Swaps in a minibinder against an NlpC/P60 domain-containing protein from Opitutaceae

Target sequence: MKPYFHDEARRRALDADARSWVGTPFFRRGASKGPRGGVDCVMLAHELMVAAGAMTRETVFPGYSLDHAKHSTRSVMLRWILDLPQFAGRCVMVPVYEPPMPGDLVALKSGFSDHHLAVVIDFGQVVHAVERRGVIIHDIAETAFRGRVLYVLRLMEVFV

Starting binder, 64 residues: MTEEEKKEIARLVLKLIIDILYDEDEEVSDESFDLIVDLEERGLLSDEDIEKARKAIEDYRRRR

Computed backbone of the complex, before any changes:
Amino acid sequence: MKPYFHDEARRRALDADARSWVGTPFFRRGASKGPRGGVDCVMLAHELMVAAGAMTRETVFPGYSLDHAKHSTRSVMLRWILDLPQFAGRCVMVPVYEPPMPGDLVALKSGFSDHHLAVVIDFGQVVHAVERRGVIIHDIAETAFRGRVLYVLRLMEVFV
Amino acid sequence: MTEEEKKEIARLVLKLIIDILYDEDEEVSDESFDLIVDLEERGLLSDEDIEKARKAIEDYRRRR
Repeated sequence: MKPYFHDEARRRALDADARSWVGTPFFRRGASKGPRGGVDCVMLAHELMVAAGAMTRETVFPGYSLDHAKHSTRSVMLRWILDLPQFAGRCVMVPVYEPPMPGDLVALKSGFSDHHLAVVIDFGQVVHAVERRGVIIHDIAETAFRGRVLYVLRLMEVFV
Repeated sequence: MTEEEKKEIARLVLKLIIDILYDEDEEVSDESFDLIVDLEERGLLSDEDIEKARKAIEDYRRRR
């Protein structure tokens, strides 16, 4: 079984899609592109994976339809990772010492208050939605980013 | 993901929360406590980790 993003066309499409989100403001529970839109780290990763064909949108996030103000990004992200069969059945953990590849989901500690998610794209870069900055792209090797990595997940090609 | 991988993720997240609980200058959100309960209810935490979490929560509340 091989990574879903082993295919170069999929990697290029992911990179282009990620760049189209740059400038979208940070907004908890948002999933709307553009300067008048809003997105958080989990929803950005979700939207990128759906657009890439790695997931279908019919996945349901526990808690998002009830009271989004009471759920942290950390809680929603873990429910996404742990509860969605098409995601949980497709992902493997990748040792953090291995070079990342485009499409990898990088989970990060975010100070003492939250735990954060970024998506690896082309050119050794990542895309994520950051509070007070919105959607940004930067080099994965940035010291402030690299030191906060908790775990890395890779989506695999699945035939069943 | 395998059950072992899920348990490793849970252990890493719990360690982060426990570190926050022992930081005297940090206030912990109610959601952090709910997350520990959620991980426990899923069967993803060892008995040792559960006890460590409960002690950390007790110590945190005692300082308030």

All structures and binding outcomes here are computed, not measured.

1. Under K6S, the predicted affinity of this binder falls sharply. In the starting design, the first incumbent, Lys6 of helix 1 rests against the target's Leu82. The serine variant has no reliable pose. Lysine's long hydrocarbon stem can cover a leucine, and serine is probably too short to do so.

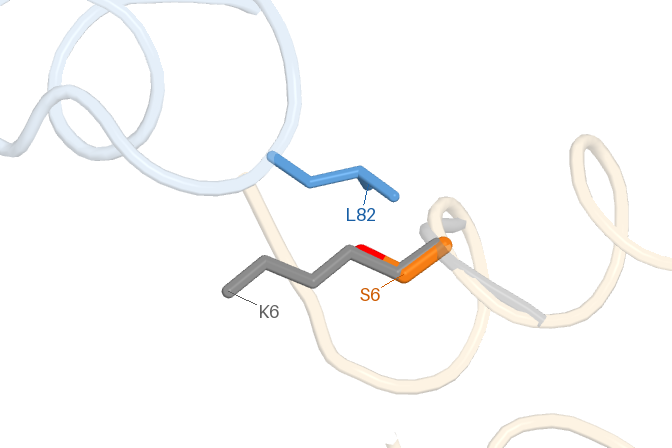
K6S laid onto the incumbent's pose beside target Leu82, with the old side chain gray, the new one orange and target residues blue. Here and below, any dashes link polar atoms that lie close in one sampled model; a bond that most other predictions lack is treated as absent in the text.

2. With M1V+E5F+I20L, the binder is predicted to bind less avidly. The incumbent's Met1 lies against target Ile81 and Cys91, Glu5 against Val92 and Met93, and Ile20 against Phe112. Glu5 also hydrogen-bonds to the Met93 backbone, which a phenylalanine side chain cannot do. The variant's placement is uncertain, and no single swap can be blamed.

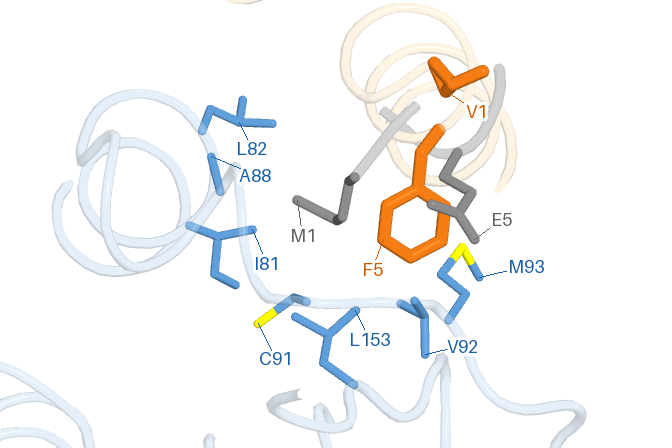
M1V and E5F laid onto the incumbent's pose, near target Ile81, Cys91, Val92 and Met93.

3. The M1W substitution greatly reduces predicted affinity. Besides its side-chain packing, the binder's Met1 makes backbone hydrogen bonds with target Ala88 and Cys91. Tryptophan yields no dependable pose, perhaps because its rigid rings cannot follow a surface that flexible methionine fits.

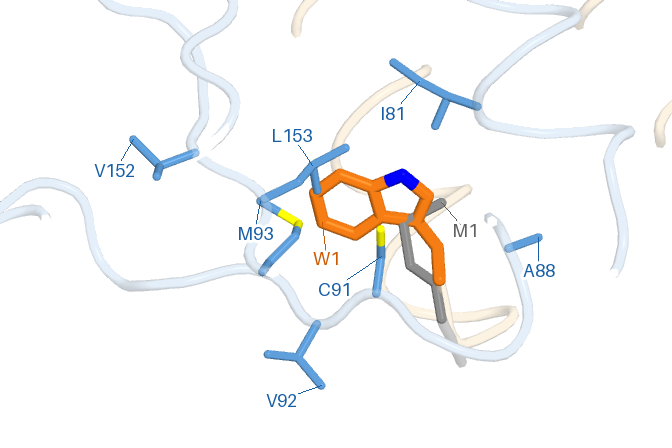
M1W laid onto the incumbent's pose, near target Ile81, Ala88 and Cys91.

4. It would seem that L12N+R42A+L44M leaves predicted affinity much lower. Binder Leu12 covers target Tyr151, and Leu44 grazes Leu82. Arg42, on helix 2, meets Leu82 and forms a salt bridge with Asp83, despite the target's positive Arg79 nearby. Losing both a hydrophobic contact and a charge pair could explain the result, but no trustworthy pose emerges.

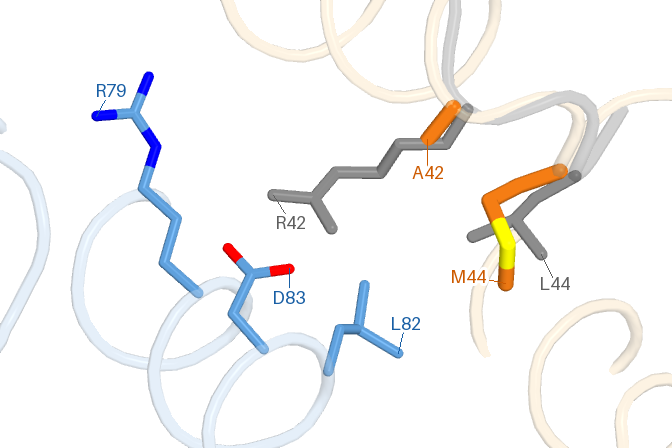
R42A and L44M laid onto the incumbent's pose, near target Arg79, Leu82 and Asp83.

5. Following E5R, this binder is predicted to bind far more weakly. Glu5 accepts a hydrogen bond from the backbone of target Met93. Arginine is a donor with the opposite charge, and may suit neither that backbone nor the nonpolar side chains of Val92 and Met93. The variant cannot be placed with confidence.

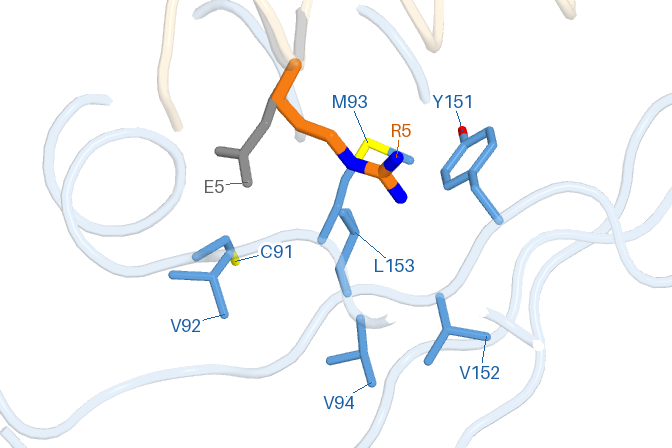
E5R laid onto the incumbent's pose, near target Cys91, Val92 and Met93.

6. M1I+L35Q+R42Y — predicted call: worse. Binder Ile1 keeps the backbone bonds to target Ala88 and Cys91, but packs against Ala88 in place of Ile81 and Cys91. Gln35 meets Arg74 and Leu78 as leucine does, though with a polar tip. Tyr42 touches Leu82 and Asp83, shedding both the salt bridge and the repulsion from Arg79. New hydrogen bonds from binder Lys6 and Ser29 apparently do not compensate.

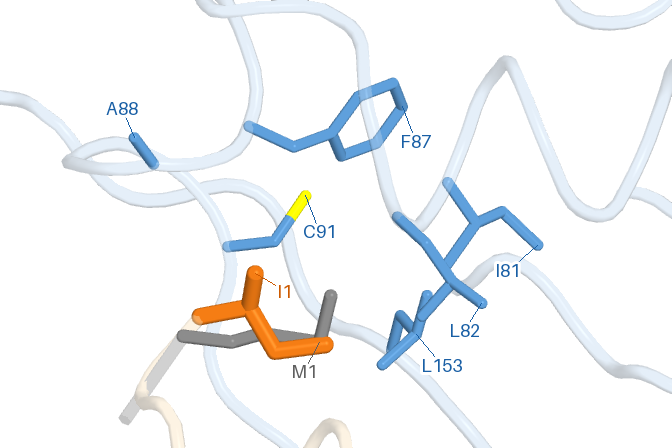
M1I beside target Ile81, Ala88 and Cys91.

7. Under K6F, predicted affinity hardly moves. Binder Phe6 keeps the contact with target Leu82 and adds Ile81. Helix 1 gains some packing elsewhere, while Glu31 and Leu35 on helix 2 lose some. Taken with K6S, this suggests that position 6 needs nonpolar reach more than charge. The starting design remains the incumbent.

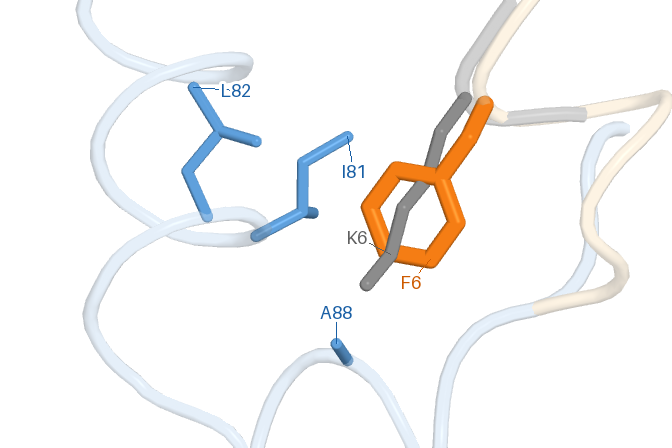
K6F beside target Ile81 and Leu82.

8. With I9G+I17F+L35F, the binder may well bind far less avidly, by the prediction. Binder Ile9 sits on target Met93 and Tyr151, Ile17 only brushes Arg74, and Leu35 lies against Arg74 and Leu78. Glycine removes a hydrophobic side chain and tends to loosen helices, while two phenylalanines add bulk. Without a credible pose, these effects cannot be separated.

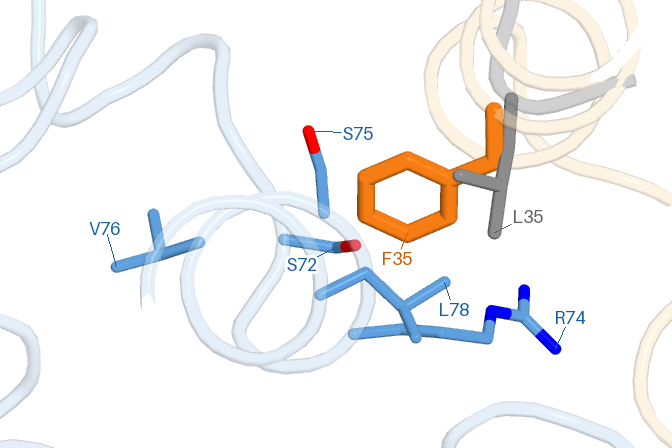
L35F laid onto the incumbent's pose, near target Arg74, Ser75 and Leu78.

9. The K6G+L16K+L39M combination steeply reduces predicted affinity. Glycine removes the side chain covering target Leu82. Binder Leu16 lies against target Lys109, so lysine here would bring two positive charges together. Leu39 has only a marginal hold on Leu78 and Leu82. The first two swaps are plausible causes, though the variant's pose is unresolved.

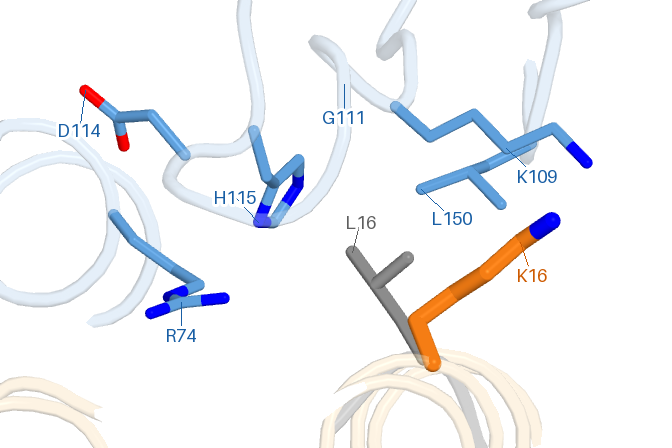
L16K laid onto the incumbent's pose, near target Lys109, His115 and Leu150.

10. It would seem that E5R+E26D+R42S leaves computed affinity far lower. The binder's loop residue Glu26, which touches target Phe112, is shortened, and serine cannot replace Arg42's salt bridge to Asp83. Again there is no firm pose. E5R is very costly alone, so this says little about the other two swaps.

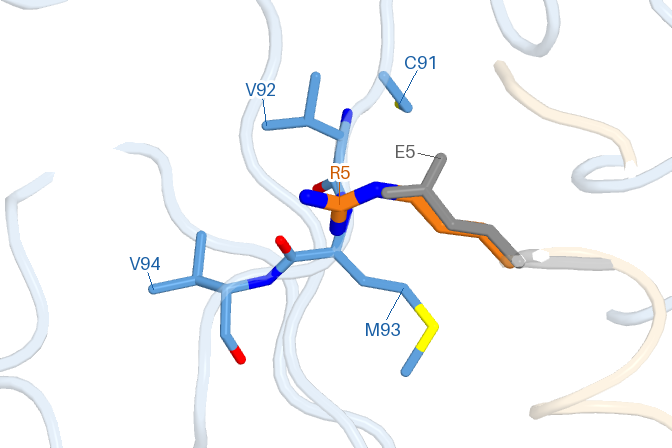
E5R laid onto the incumbent's pose, alongside target residues Cys91 to Val94.

11. Following E8Q+I9V+L39F, this binder is predicted to bind more strongly. Binder Gln8 keeps the contact with target Met93 while dropping a charge. Val9 retains Met93 and Tyr151 and also meets Ile81. Phe39 packs against Leu78, which leucine only skims. Elsewhere, binder Glu31 gains a salt bridge with target Arg74 and loses some contact with His71 and Ser72. A closer hydrophobic fit may explain the gain, though no swap is isolated. This variant becomes the incumbent.

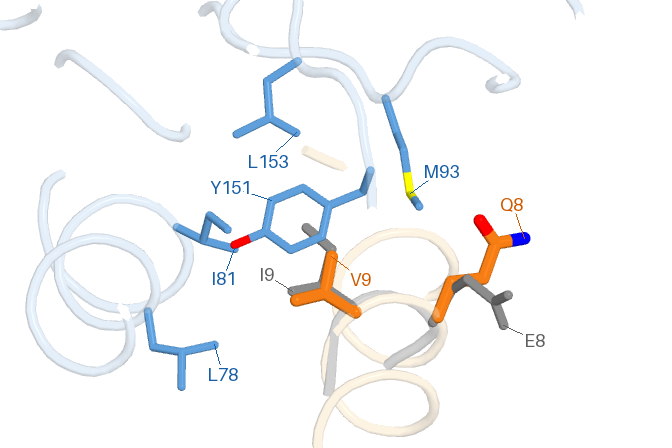
I9V and E8Q among target Ile81, Met93, Tyr151 and Leu153.

12. E26A+E31A+L35F — predicted call: much worse. The incumbent's Glu31 hydrogen-bonds to target Ser72 and Ser75 and pairs with Arg74, all beyond alanine's ability. Ala26 offers less surface to Phe112, and Phe35 may crowd Arg74 and Leu78. With no secure pose, each remains only a possible cause.

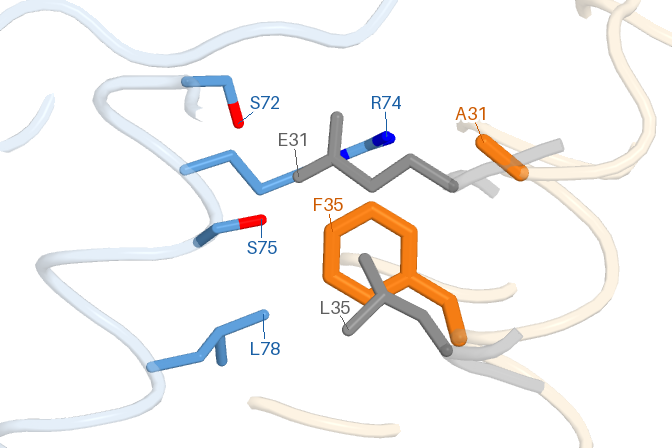
E31A and L35F laid onto the incumbent's pose, near target Ser72, Arg74, Ser75 and Leu78.

13. Under L12V+L16D+E26M, predicted affinity moves upward. Binder Val12 meets target Leu150, where leucine meets Tyr151. Asp16 trades leucine's packing against Lys109 and Leu150 for a salt bridge with Lys109 and a hydrogen bond to His115. Met26 stays on Phe112, now offering the ring a nonpolar partner. Asp16 makes the clearest chemical match, but the credit belongs to the set, and all three swaps enter the incumbent.

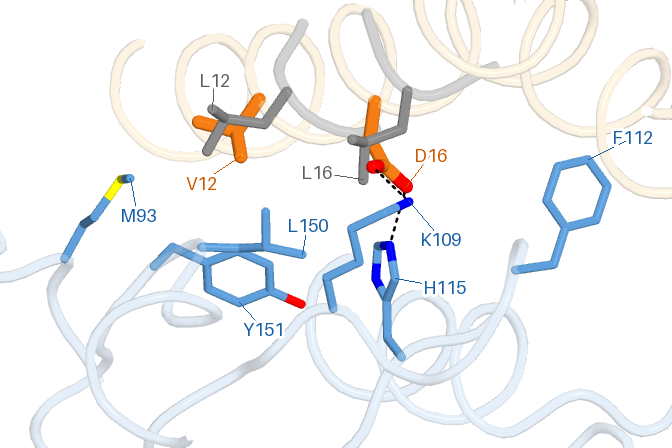
L16D and L12V near target Lys109, His115, Leu150 and Tyr151.

14. With S29D, the binder is expected to bind less avidly. Its loop residue Ser29 scarcely reaches target Arg74, whereas aspartate forms a salt bridge with it. Helix 1 meanwhile gains contacts with target Tyr151 and Lys109 and loses others with Val92, Leu82 and His115. The contacts do not clearly explain the decline; binder Glu31 already pairs with Arg74, so a second acid may add little.

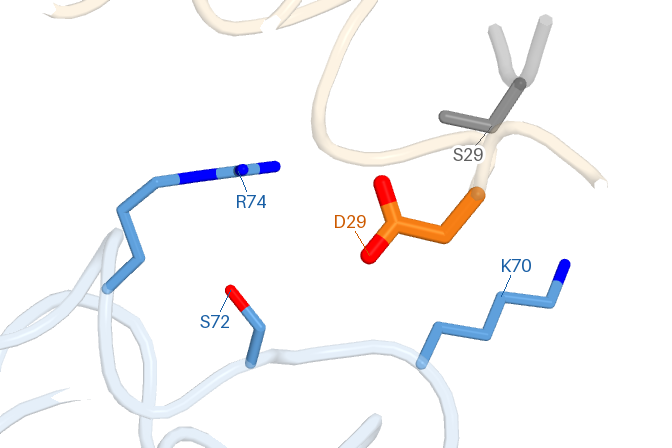
S29D near target Lys70, Ser72 and Arg74.

15. The M1Y+V13D+I17D combination sharply reduces predicted affinity. Binder Met1 fits against target Ile81, Cys91 and Leu153, Val13 against Leu78 and His115, and Ile17 lies at the edge of Arg74. The variant has no convincing pose. Tyrosine may be too bulky, as tryptophan seems to be, and burying an aspartate against Leu78 would be costly.

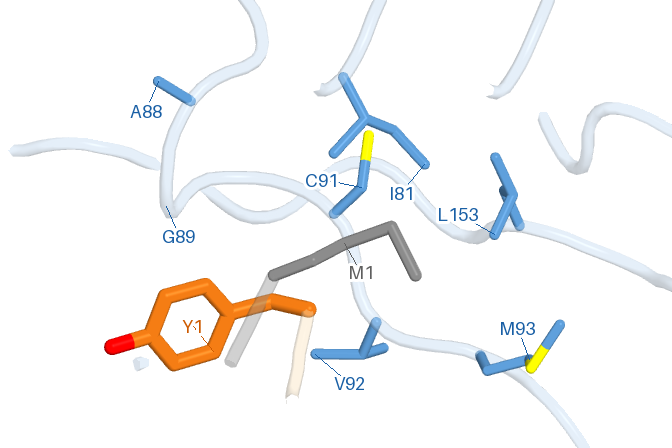
M1Y near target Ile81, Ala88, Cys91 and Leu153.

16. It would seem that I17K+I20H+S32W leaves predicted affinity much lower. Neither Lys17 nor Trp32 holds a stable contact with the target, and Ser32's hydrogen bond to target Arg74 is gone. His20 meets Ser110, where isoleucine meets Ser113. Binder Asp16 gives up its salt bridge to Lys109 and its bond to His115, turning to Arg74 and the Ser110 backbone. This rearranged polar network probably fits less well.

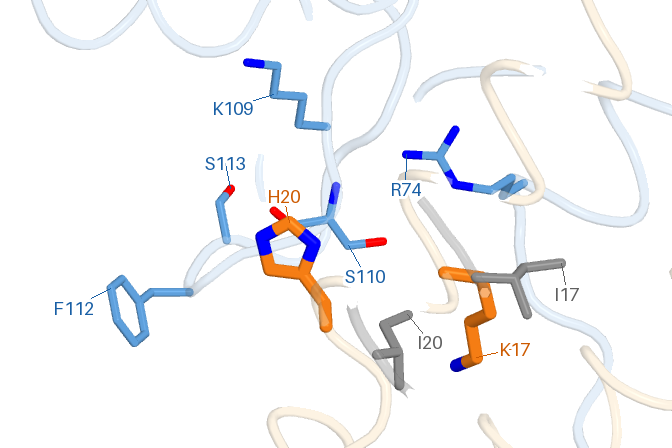
I20H and I17K near target Arg74, Ser110 and Ser113.

17. Following M1A+F39E+L44Y, this binder is predicted to bind much more weakly. Alanine removes most of the binder's Met1 side chain. Glutamate puts a charge where Phe39 covers target Leu78, and tyrosine enlarges Leu44 against Leu82. All three disturb hydrophobic contacts, though no pose is reliable enough to show which matters most.

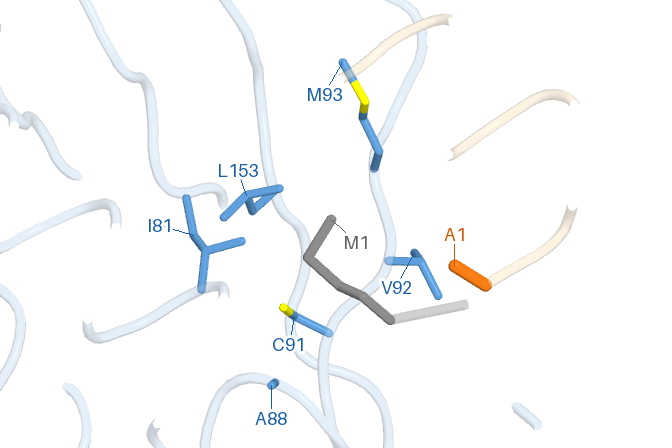
M1A laid onto the incumbent's pose, near target Ile81, Cys91 and Leu153.

18. E5Y — predicted call: better. Binder Tyr5 gives up glutamate's contacts with target Met93, packs against Ile81, Phe87, Cys91 and Val92, and hydrogen-bonds to the Ile81 backbone. Binder Lys6 gains a bond to the Leu82 backbone, while Met1 loses Ile81 and its two backbone bonds. Tyrosine seems to take over this corner, its ring suiting the nonpolar surface and its hydroxyl offering a bond that phenylalanine cannot. This variant is the new incumbent.

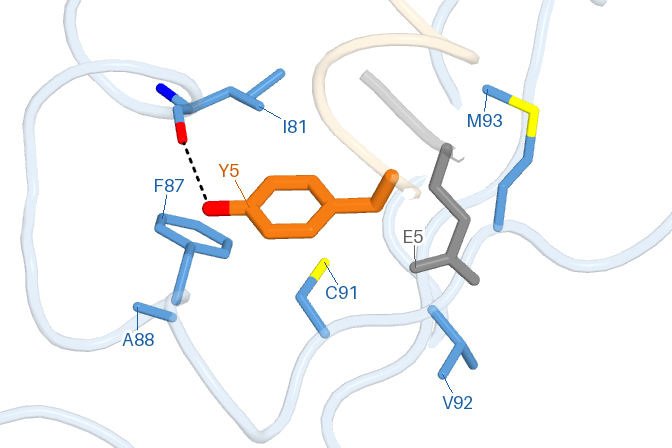
E5Y among target Ile81, Phe87, Cys91 and Val92.

19. Under V12H+V13L+L35Q, predicted affinity drops steeply. The incumbent's Val12 nestles against target Met93, Leu150 and Tyr151, and Val13 against Leu78 and His115. Larger side chains may not fit there, and Gln35 makes the contact with Leu78 more polar. The variant has no well-defined pose to distinguish these explanations.

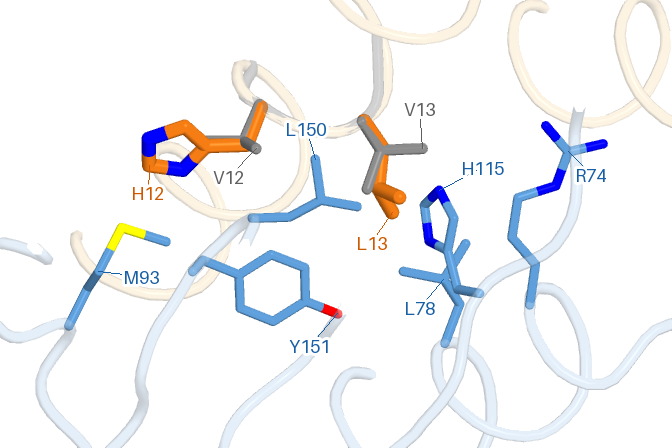
V12H and V13L laid onto the incumbent's pose, near target Leu78, Met93, His115 and Tyr151.

The best design overall is variant 18, carrying E5Y+E8Q+I9V+L12V+L16D+E26M+L39F. It is predicted to bind far better than the start, and its modelled interface is confident.

Final sequence: MTEEYKKQVARVVLKDIIDILYDEDMEVSDESFDLIVDFEERGLLSDEDIEKARKAIEDYRRRR

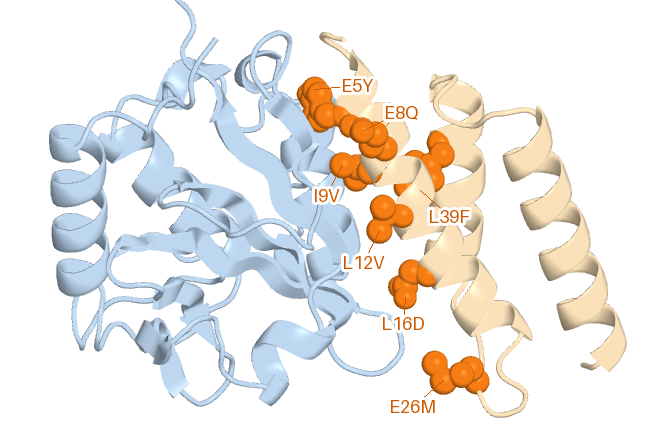
The final complex, with the target pale blue, the binder pale orange and side chains that differ from the start as orange spheres.

The predictions favor a hydrophobic center with matched polar contacts around it. On the binder's helix 1, they favor tyrosine at 5 against target Ile81, Phe87, Cys91 and Val92, the only gain traced to one swap. Position 6 suits a side chain large enough to cover Leu82, either lysine or phenylalanine. Valines at 9, 12 and 13 cover the surface formed by target Leu78, Met93, Leu150, Tyr151 and Leu153, with Gln8 also on Met93. Further along the binder, Phe39, Leu35 and Leu44 cover target Leu78 and Leu82, and Met26 meets Phe112.

The favored polar contacts join binder Asp16 to target Lys109 and His115, Glu31 to Ser72, Ser75 and Arg74, Ser32 to Arg74, and Arg42 to Asp83. Support for these comes from combined swaps and modelled contacts.

The predictions most directly disfavor serine at binder position 6, arginine at 5, tryptophan at 1 and aspartate at 29, despite its salt bridge. Every variant replacing Met1 fares worse, though all precede Tyr5. Less certainly, they argue against glycine in helix 1, a positive charge facing target Lys109, acids against Leu78, and phenylalanine or glutamine at binder position 35.